Designing an antibody Fv against a Bacillaceae Hsp90 activator homologue

The target is the Activator of Hsp90 ATPase homologue 1/2-like C-terminal domain-containing protein from Bacillaceae.

Target sequence: MSESNVVQEIKKQATFHAPIEKVWKAVATSDGIAEWFMPNDFKSVEGHQFFIKSQFETSKCEVLTINEPKELSFTWGEFGWIVTFYLEEKEGKTEFTMVHSGWGIPDETIPGTSRTYQTTRNIMDNGWARLVDVSLRKVVERK

Starting Fv, numbered sequentially along each chain: VH: QVQLVQSGAEVKKPGSSVKVSCKASGGSFSQSTYSWVRQAPGQGLEWMGSISTVFGMPNYAQKFQGRVTITADESTSTAYMELSSLRSEDTAVYYCARETLTGMEHWGQGTLVTVSS VL: DIQMTQSPSSVSASVGDRVTITCRASQGIRKYINWYQQKPGKAPKLLIYAASNLQSGVPSRFSGSGSGTDFTLTISSLQPEDFATYYCQQAKYIYTFGQGTKVEIK

In silico complex, binder last:
Amino acid sequence: MSESNVVQEIKKQATFHAPIEKVWKAVATSDGIAEWFMPNDFKSVEGHQFFIKSQFETSKCEVLTINEPKELSFTWGEFGWIVTFYLEEKEGKTEFTMVHSGWGIPDETIPGTSRTYQTTRNIMDNGWARLVDVSLRKVVERK
Amino acid sequence: QVQLVQSGAEVKKPGSSVKVSCKASGGSFSQSTYSWVRQAPGQGLEWMGSISTVFGMPNYAQKFQGRVTITADESTSTAYMELSSLRSEDTAVYYCARETLTGMEHWGQGTLVTVSS
Amino acid sequence: DIQMTQSPSSVSASVGDRVTITCRASQGIRKYINWYQQKPGKAPKLLIYAASNLQSGVPSRFSGSGSGTDFTLTISSLQPEDFATYYCQQAKYIYTFGQGTKVEIK
């Protein structure tokens, strides 16, 4: 498929008033991820397969990249989705970026669901904004 | 000690709709998944769909696509299932369940919906 | 949809018997299978998740095994409280249940 005919990735950026080590723990441990994202059995090991409990299935995931404390990525489901977290520390704050990539053709239905890639992307775009700017912020900026 | 309390039994006419509620307490409603499972008299369990409170995104079994709507209201910690265009074969007990990493661990008491003329 | 075929549909057994219930998926589901127990008038109870893991509070006489398409629930020594209907459930895609196995007192 042409790259110009796929749904654009979701990208969310935030500045957290927290040291990078605290933000890393929130996004790169099972307990941390569970506190703001979803129940899971993540382990911080490249190639480790784990699960997230999503609404439409138990989502099989695999850790792709771990470059502590700067980068973590993993696959989400068996649809080609990849979630990537980038962290950069600047003057005691953490610049955080989330990228959700691997989307398909806009009008195609995602396997095992009743929604197209475009519809799902629009819903998840709003959900990711809340997860990063509200939920993750609350966890990492807590005293 | 998550508790799920469902709305009371209903009697409905064919062609109408029913909306069953599932109020959660004793645990976080946020960042959770709620499934709906029905059981017709003398029959087995049938998964209808679920909703993630994280993304507000429901997912439905193919059989119910187009007739079922599953929603969640975080302010009241309540999940809902609405089934439209009711038929006599929709007579069943409707359960809500909260999913954990292990599975559908917490279940409501069930709501009997009877569809008759 | 992934079909779950459960057998037997019923079994008559005595206290102390070993009971084996099988479940076959219409396509591979790795270990994404759960087992539930249901007593009349009650909601189902999760027993086994991910094919072989006991849910907290479930007696060790219950065990699960299998991978791919063929799965088994075993009760090693049946107790009076185990007379119930048992369901397998695939948890890979758009969940589906087996039709159930009723375990009855002989």

Every structure and effect described here comes from computational prediction rather than measurement.

Problem: What do heavy F55L, P58N and N59E in CDR-H2 do to the starting template?

Solution: The modelled interface deteriorates. In the template, heavy F55 nestles among target M38, W76, M124, G127, W128 and L131, while heavy P58 and N59 meet target R115 and F56. The mutant cannot be placed reliably, leaving the cause open.

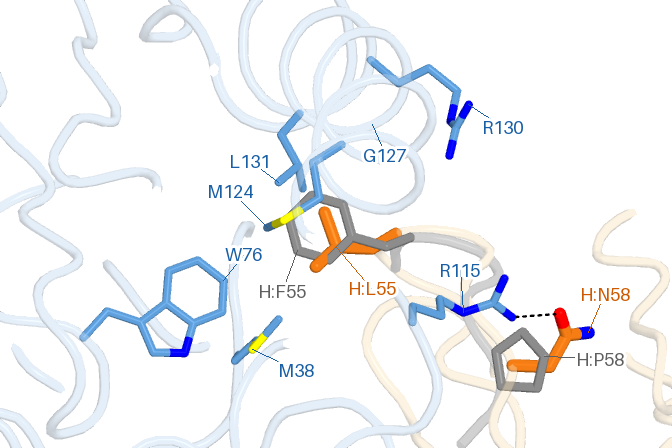
Heavy F55L and P58N near target W76, R115 and M124, with old side chains gray, new ones orange and target residues blue. The close-ups each come from a single predicted structure, whose polar contacts are dashed; the text goes by what most predictions agree on, which may be fewer bonds.

Problem: How do heavy S32H (CDR-H1) and T102H (CDR-H3) fare with light Y32K (CDR-L1) and K92R (CDR-L3)?

Solution: The modelled interface improves, and this mutant becomes the template. Light residue 32 trades packing against target F51 for a salt bridge to target E57 and a hydrogen bond to the target T58 backbone. The other new residues make glancing contact at most, so the charge pairing is a plausible contributor, though not isolated here.

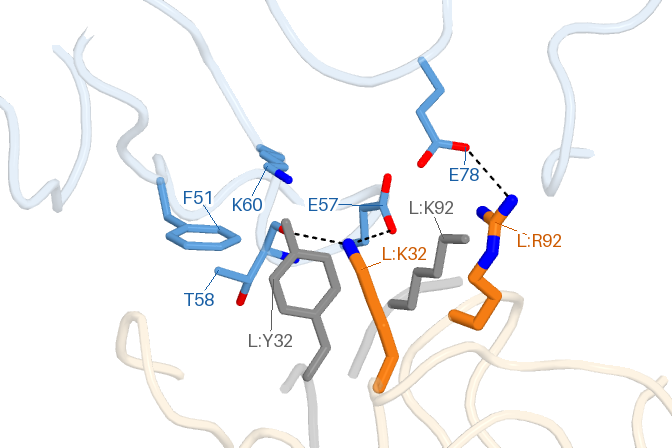
Light Y32K and K92R with target F51, E57, T58 and E78.

Problem: What follows from heavy Q31R (CDR-H1), heavy T53E (CDR-H2) and light Y93T (CDR-L3)?

Solution: The modelled interface deteriorates sharply. Beforehand, heavy Q31 lies against target E35, W36 and F37, heavy T53 grazes target R130, and light Y93 meets target G112. No dependable structure emerges to show which change matters.

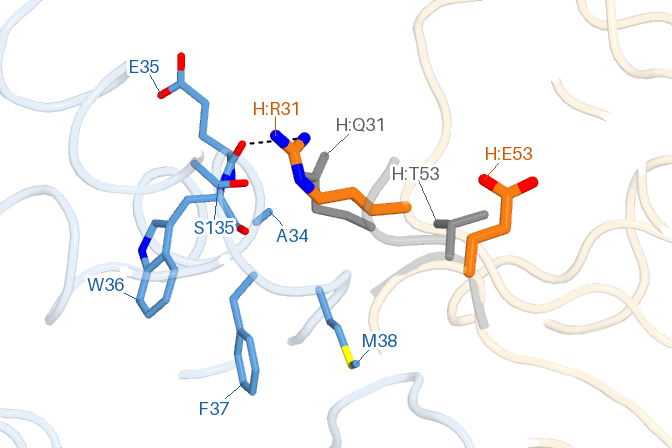
Heavy Q31R and T53E with target E35, W36 and F37.

Problem: What happens with heavy T33I (CDR-H1) and S52E (CDR-H2)?

Solution: With this pair, the modelled interface deteriorates. Both positions still touch target Q55, but heavy E74 loses its salt bridge to target R130 and heavy L101 leaves target D41. Despite gains elsewhere, the larger side chains may shift the fit unfavorably.

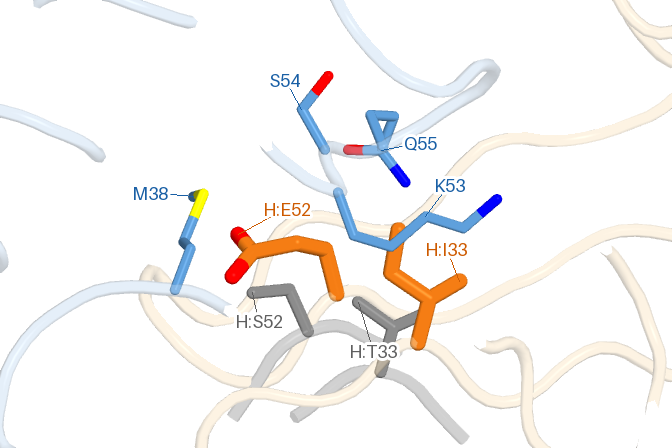
Heavy T33I and S52E with target K53, S54 and Q55.

Problem: How does the template respond to heavy L101S (CDR-H3) with light R92F and Y95F (CDR-L3)?

Solution: Its modelled interface deteriorates greatly, and the mutant's placement is uncertain. Heavy L101 normally rests against target P39, N40, D41, F51, I52 and K53, a surface serine is probably too small to cover. Light Y95F also removes a hydroxyl, likely costing a hydrogen bond to target K53.

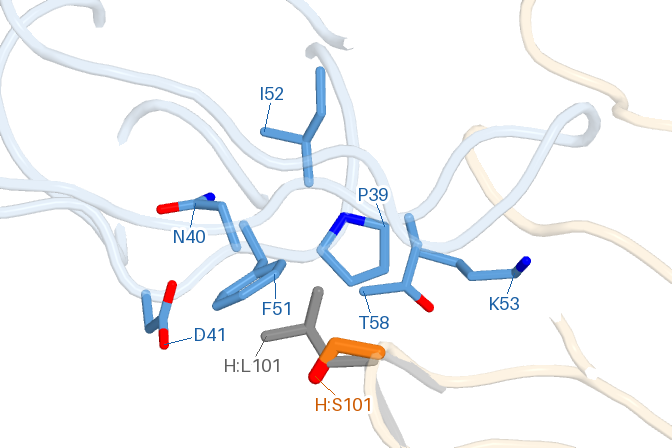
Heavy L101S, laid onto the earlier design's pose, with target P39, F51 and K53.

Problem: What does light R30G in CDR-L1 do alone?

Solution: The modelled interface is essentially unchanged, and the template stays. The salt bridge to target E78 disappears, as does the hydrogen bond from light K32 to target T58, suggesting that neither is essential.

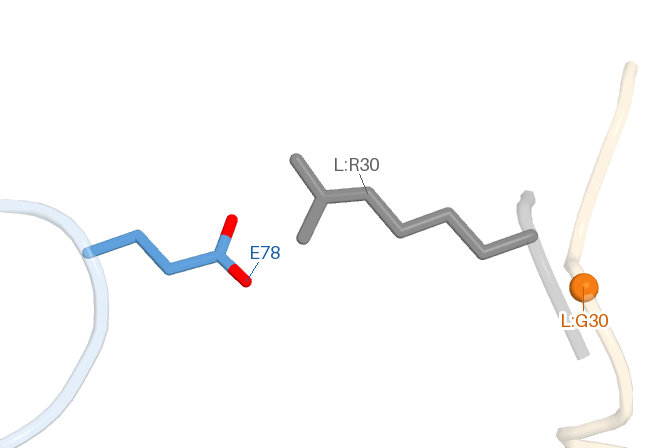
Light R30G with target E78.

Problem: And light K32T, in the same loop?

Solution: Here the modelled interface deteriorates. Threonine loses the links to target E57 and T58, and light R30 ends up near the similarly charged target K60. Since the previous mutant tolerates losing the hydrogen bond, the salt bridge appears to be lysine's more valuable contribution.

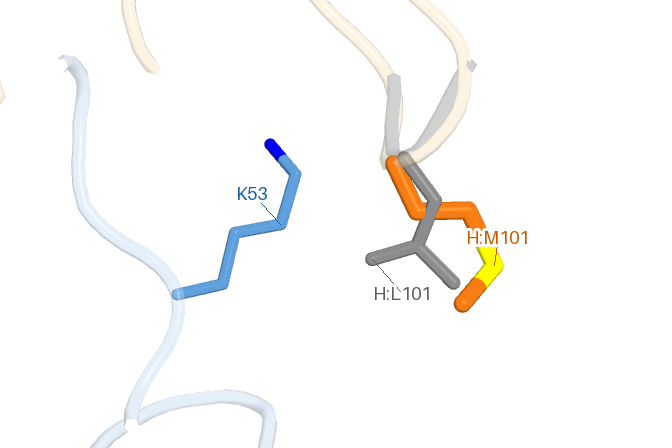
Heavy L101M with target K53, the old binder laid onto the new pose.

Problem: The mutant that comes between light R30G and light K32T carries heavy V54W and N59T (CDR-H2) with L101M (CDR-H3). How does it compare with the same template?

Solution: The modelled interface deteriorates markedly. Heavy W54 and T59 gain hydrogen bonds, but heavy M101 only brushes target K53, giving up leucine's broad contact, and light K32 loses its salt bridge. Those losses seem to outweigh the gains, though no single mutation can be blamed.

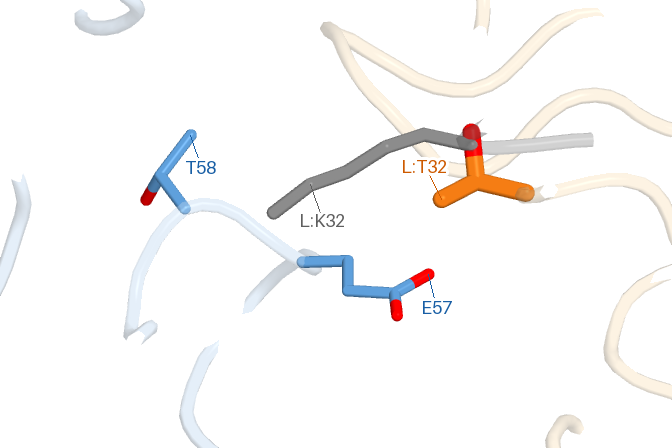
Light K32T with target E57 and T58.

Problem: What comes of heavy T33A (CDR-H1) with S50D, S52E and F55T (CDR-H2)?

Solution: The modelled interface deteriorates severely, with no trustworthy placement. Heavy T33, S50 and S52 originally border target Q55. Adding two acids there may be costly, as may removing the heavy F55 ring from its hydrophobic pocket.

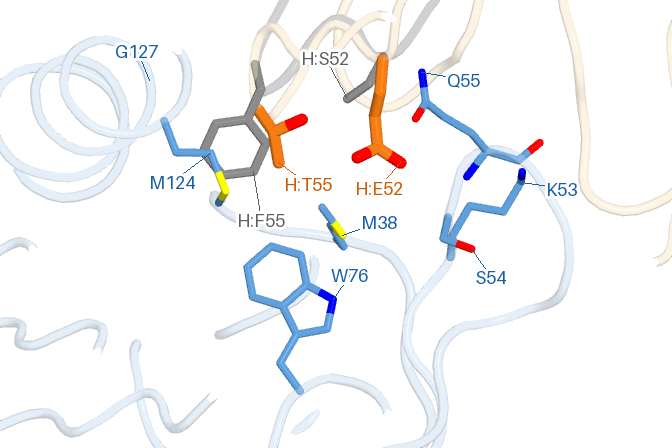
Heavy F55T and S52E with target Q55, W76 and M124.

Problem: What about heavy F55Y (CDR-H2) and L101I (CDR-H3) with light R92G and Y93K (CDR-L3)?

Solution: The modelled interface deteriorates steeply, and the new contacts cannot be established. The heavy mutations look conservative, but a buried hydroxyl or altered branching could disturb close packing. The light mutations, near target E57 and G112, may also contribute.

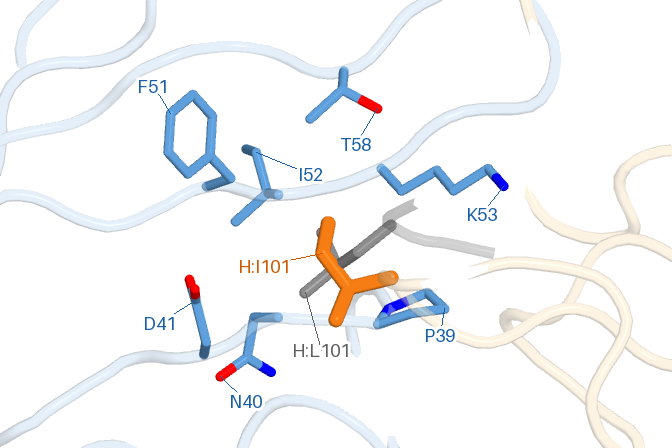
Heavy L101I with target P39, F51 and I52.

Problem: What is the effect of light Y93F in CDR-L3?

Solution: The modelled interface improves, giving a new template. Tyrosine touches target G112, whereas phenylalanine, lacking the hydroxyl, has no consistent partner in this mutant. The contacts do not explain the gain.

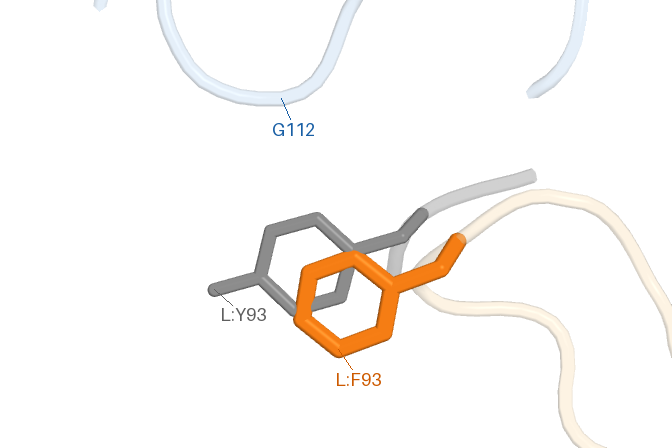
Light Y93F with target G112.

Problem: How do heavy S50A, V54A and N59I in CDR-H2 fare?

Solution: Together they make the modelled interface deteriorate. Heavy A50 loses a faint touch on target Q55, and heavy A54 keeps target M38 but loses L131. Heavy I59 adds packing against target Q55 and F56, apparently without compensating.

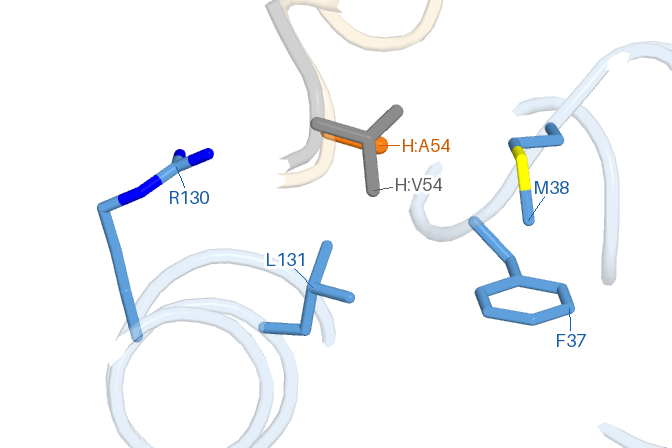
Heavy V54A with target M38, R130 and L131.

Problem: What do heavy P58T (CDR-H2) and light Y95K (CDR-L3) bring?

Solution: The modelled interface improves, and both join the template. Heavy residue 58 keeps its backbone hydrogen bond to target R115, while heavy N59 gains bonds to target R115 and the Q55 backbone. Light K95 swaps a hydrogen bond with target K53 for a seemingly unfavorable meeting of positive charges. Removing proline may let the loop settle, but neither mutation is tested alone.

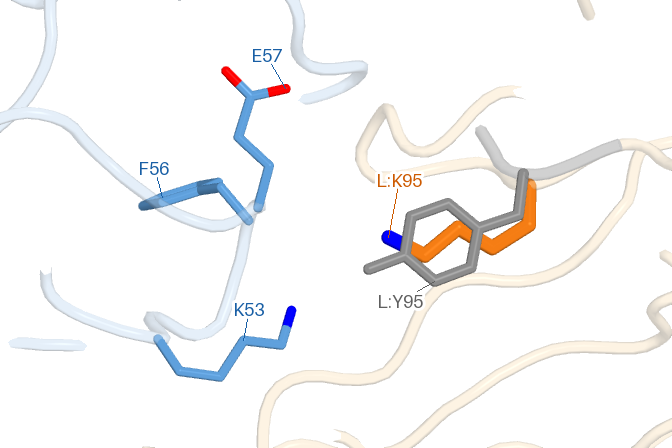
Light Y95K with target K53, F56 and E57.

Problem: What does heavy F55L in CDR-H2 do by itself?

Solution: The modelled interface deteriorates sharply. Leucine keeps target W76, M124 and G127 and picks up M38, but loses Q55, W128 and L131. Hydrophobicity alone seems insufficient: this pocket appears to favor the large, flat phenyl ring.

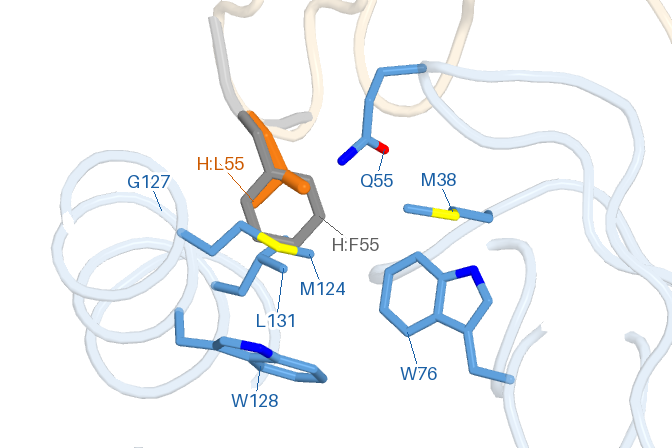
Heavy F55L with target W76, M124, W128 and L131.

Problem: What happens with heavy S52R (CDR-H2), light R30K (CDR-L1) and light K95D (CDR-L3)?

Solution: A large deterioration of the modelled interface follows. Light K30 keeps the salt bridge to target E78, and light D95 finds no lasting partner. Heavy R52 reaches beyond target Q55 to F37 and M38, while heavy V54 loses target M38 and heavy F55 loses target W128. The bulky arginine may crowd its neighbors.

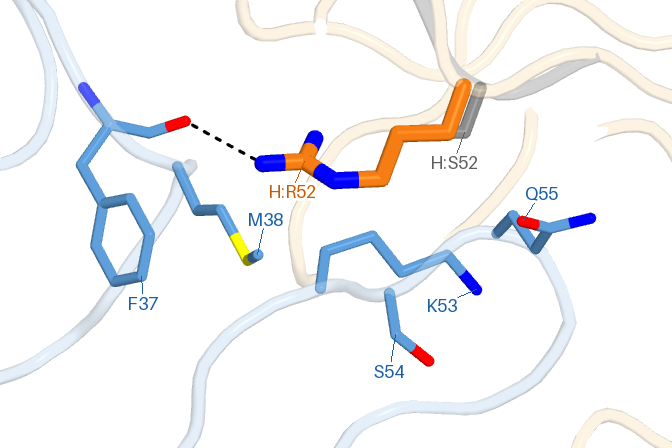
Heavy S52R with target F37, M38 and Q55.

Problem: How about heavy S30G (CDR-H1), T53V (CDR-H2) and T100D (CDR-H3)?

Solution: All three enter the template, as the modelled interface improves. Heavy positions 30 and 53 still lack stable contacts, and heavy D100 only grazes target K53, though its charge is complementary. The benefit may be indirect: heavy H32, heavy F55 and light F93 gain packing against target P39, M38 and E57, respectively.

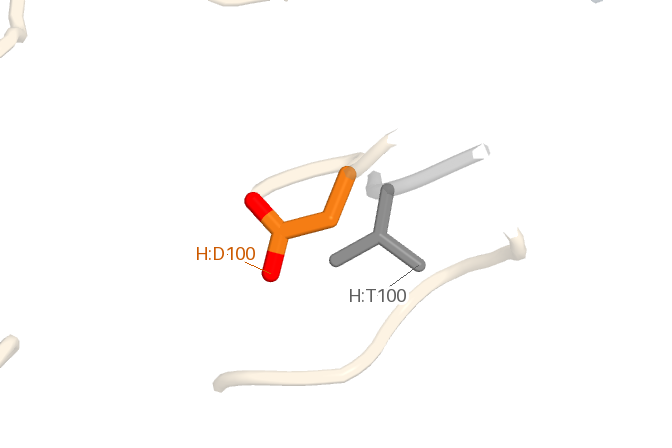
Heavy T100D, with no target residue close enough to be drawn.

Problem: What results from heavy T58Y (CDR-H2), heavy E99W (CDR-H3) and light A91H (CDR-L3)?

Solution: The modelled interface deteriorates greatly. Heavy Y58 keeps the backbone bond to target R115, and heavy W99 and light H91 press against target E57. However, the heavy E99 salt bridge to target K53 goes, along with the heavy N59 bond to target Q55. Added bulk seems a poor substitute for these polar pairings.

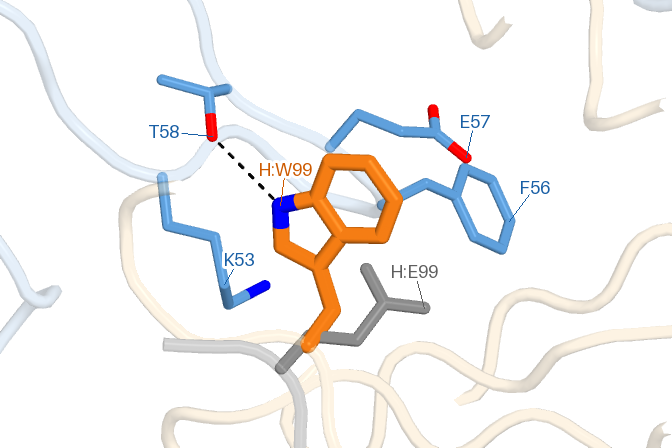
Heavy E99W with target K53, E57 and T58.

The best design carries heavy S30G, S32H, T53V, P58T, T100D and T102H with light Y32K, K92R, Y93F and Y95K. Its interface is confidently modelled and greatly improved over the start.

Final sequence: VH: QVQLVQSGAEVKKPGSSVKVSCKASGGSFGQHTYSWVRQAPGQGLEWMGSISVVFGMTNYAQKFQGRVTITADESTSTAYMELSSLRSEDTAVYYCAREDLHGMEHWGQGTLVTVSS VL: DIQMTQSPSSVSASVGDRVTITCRASQGIRKKINWYQQKPGKAPKLLIYAASNLQSGVPSRFSGSGSGTDFTLTISSLQPEDFATYYCQQARFIKTFGQGTKVEIK

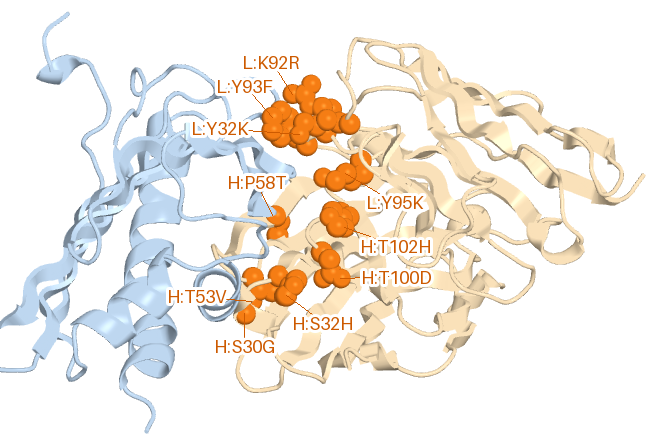
The final complex, with the target pale blue, the binder pale orange and side chains that differ from the start as orange spheres.

The predictions favor two hydrophobic anchors: phenylalanine at heavy 55, in the pocket around target W76, M124 and L131, and leucine at heavy 101, against target P39 and F51. Only the former is tested by a single mutation. Valine at heavy 54 extends the packing, and light 93 favors phenylalanine over tyrosine.

Around these, the predictions favor complementary polar groups: lysine at light 32 for target E57 and, on less direct evidence, glutamate at heavy 99 for target K53 and asparagine at heavy 59 for target Q55 and R115. The light R30 salt bridge appears dispensable. The predictions argue against shrinking or reshaping either anchor, placing long charged side chains at heavy 52, or trading established pairings for aromatic bulk.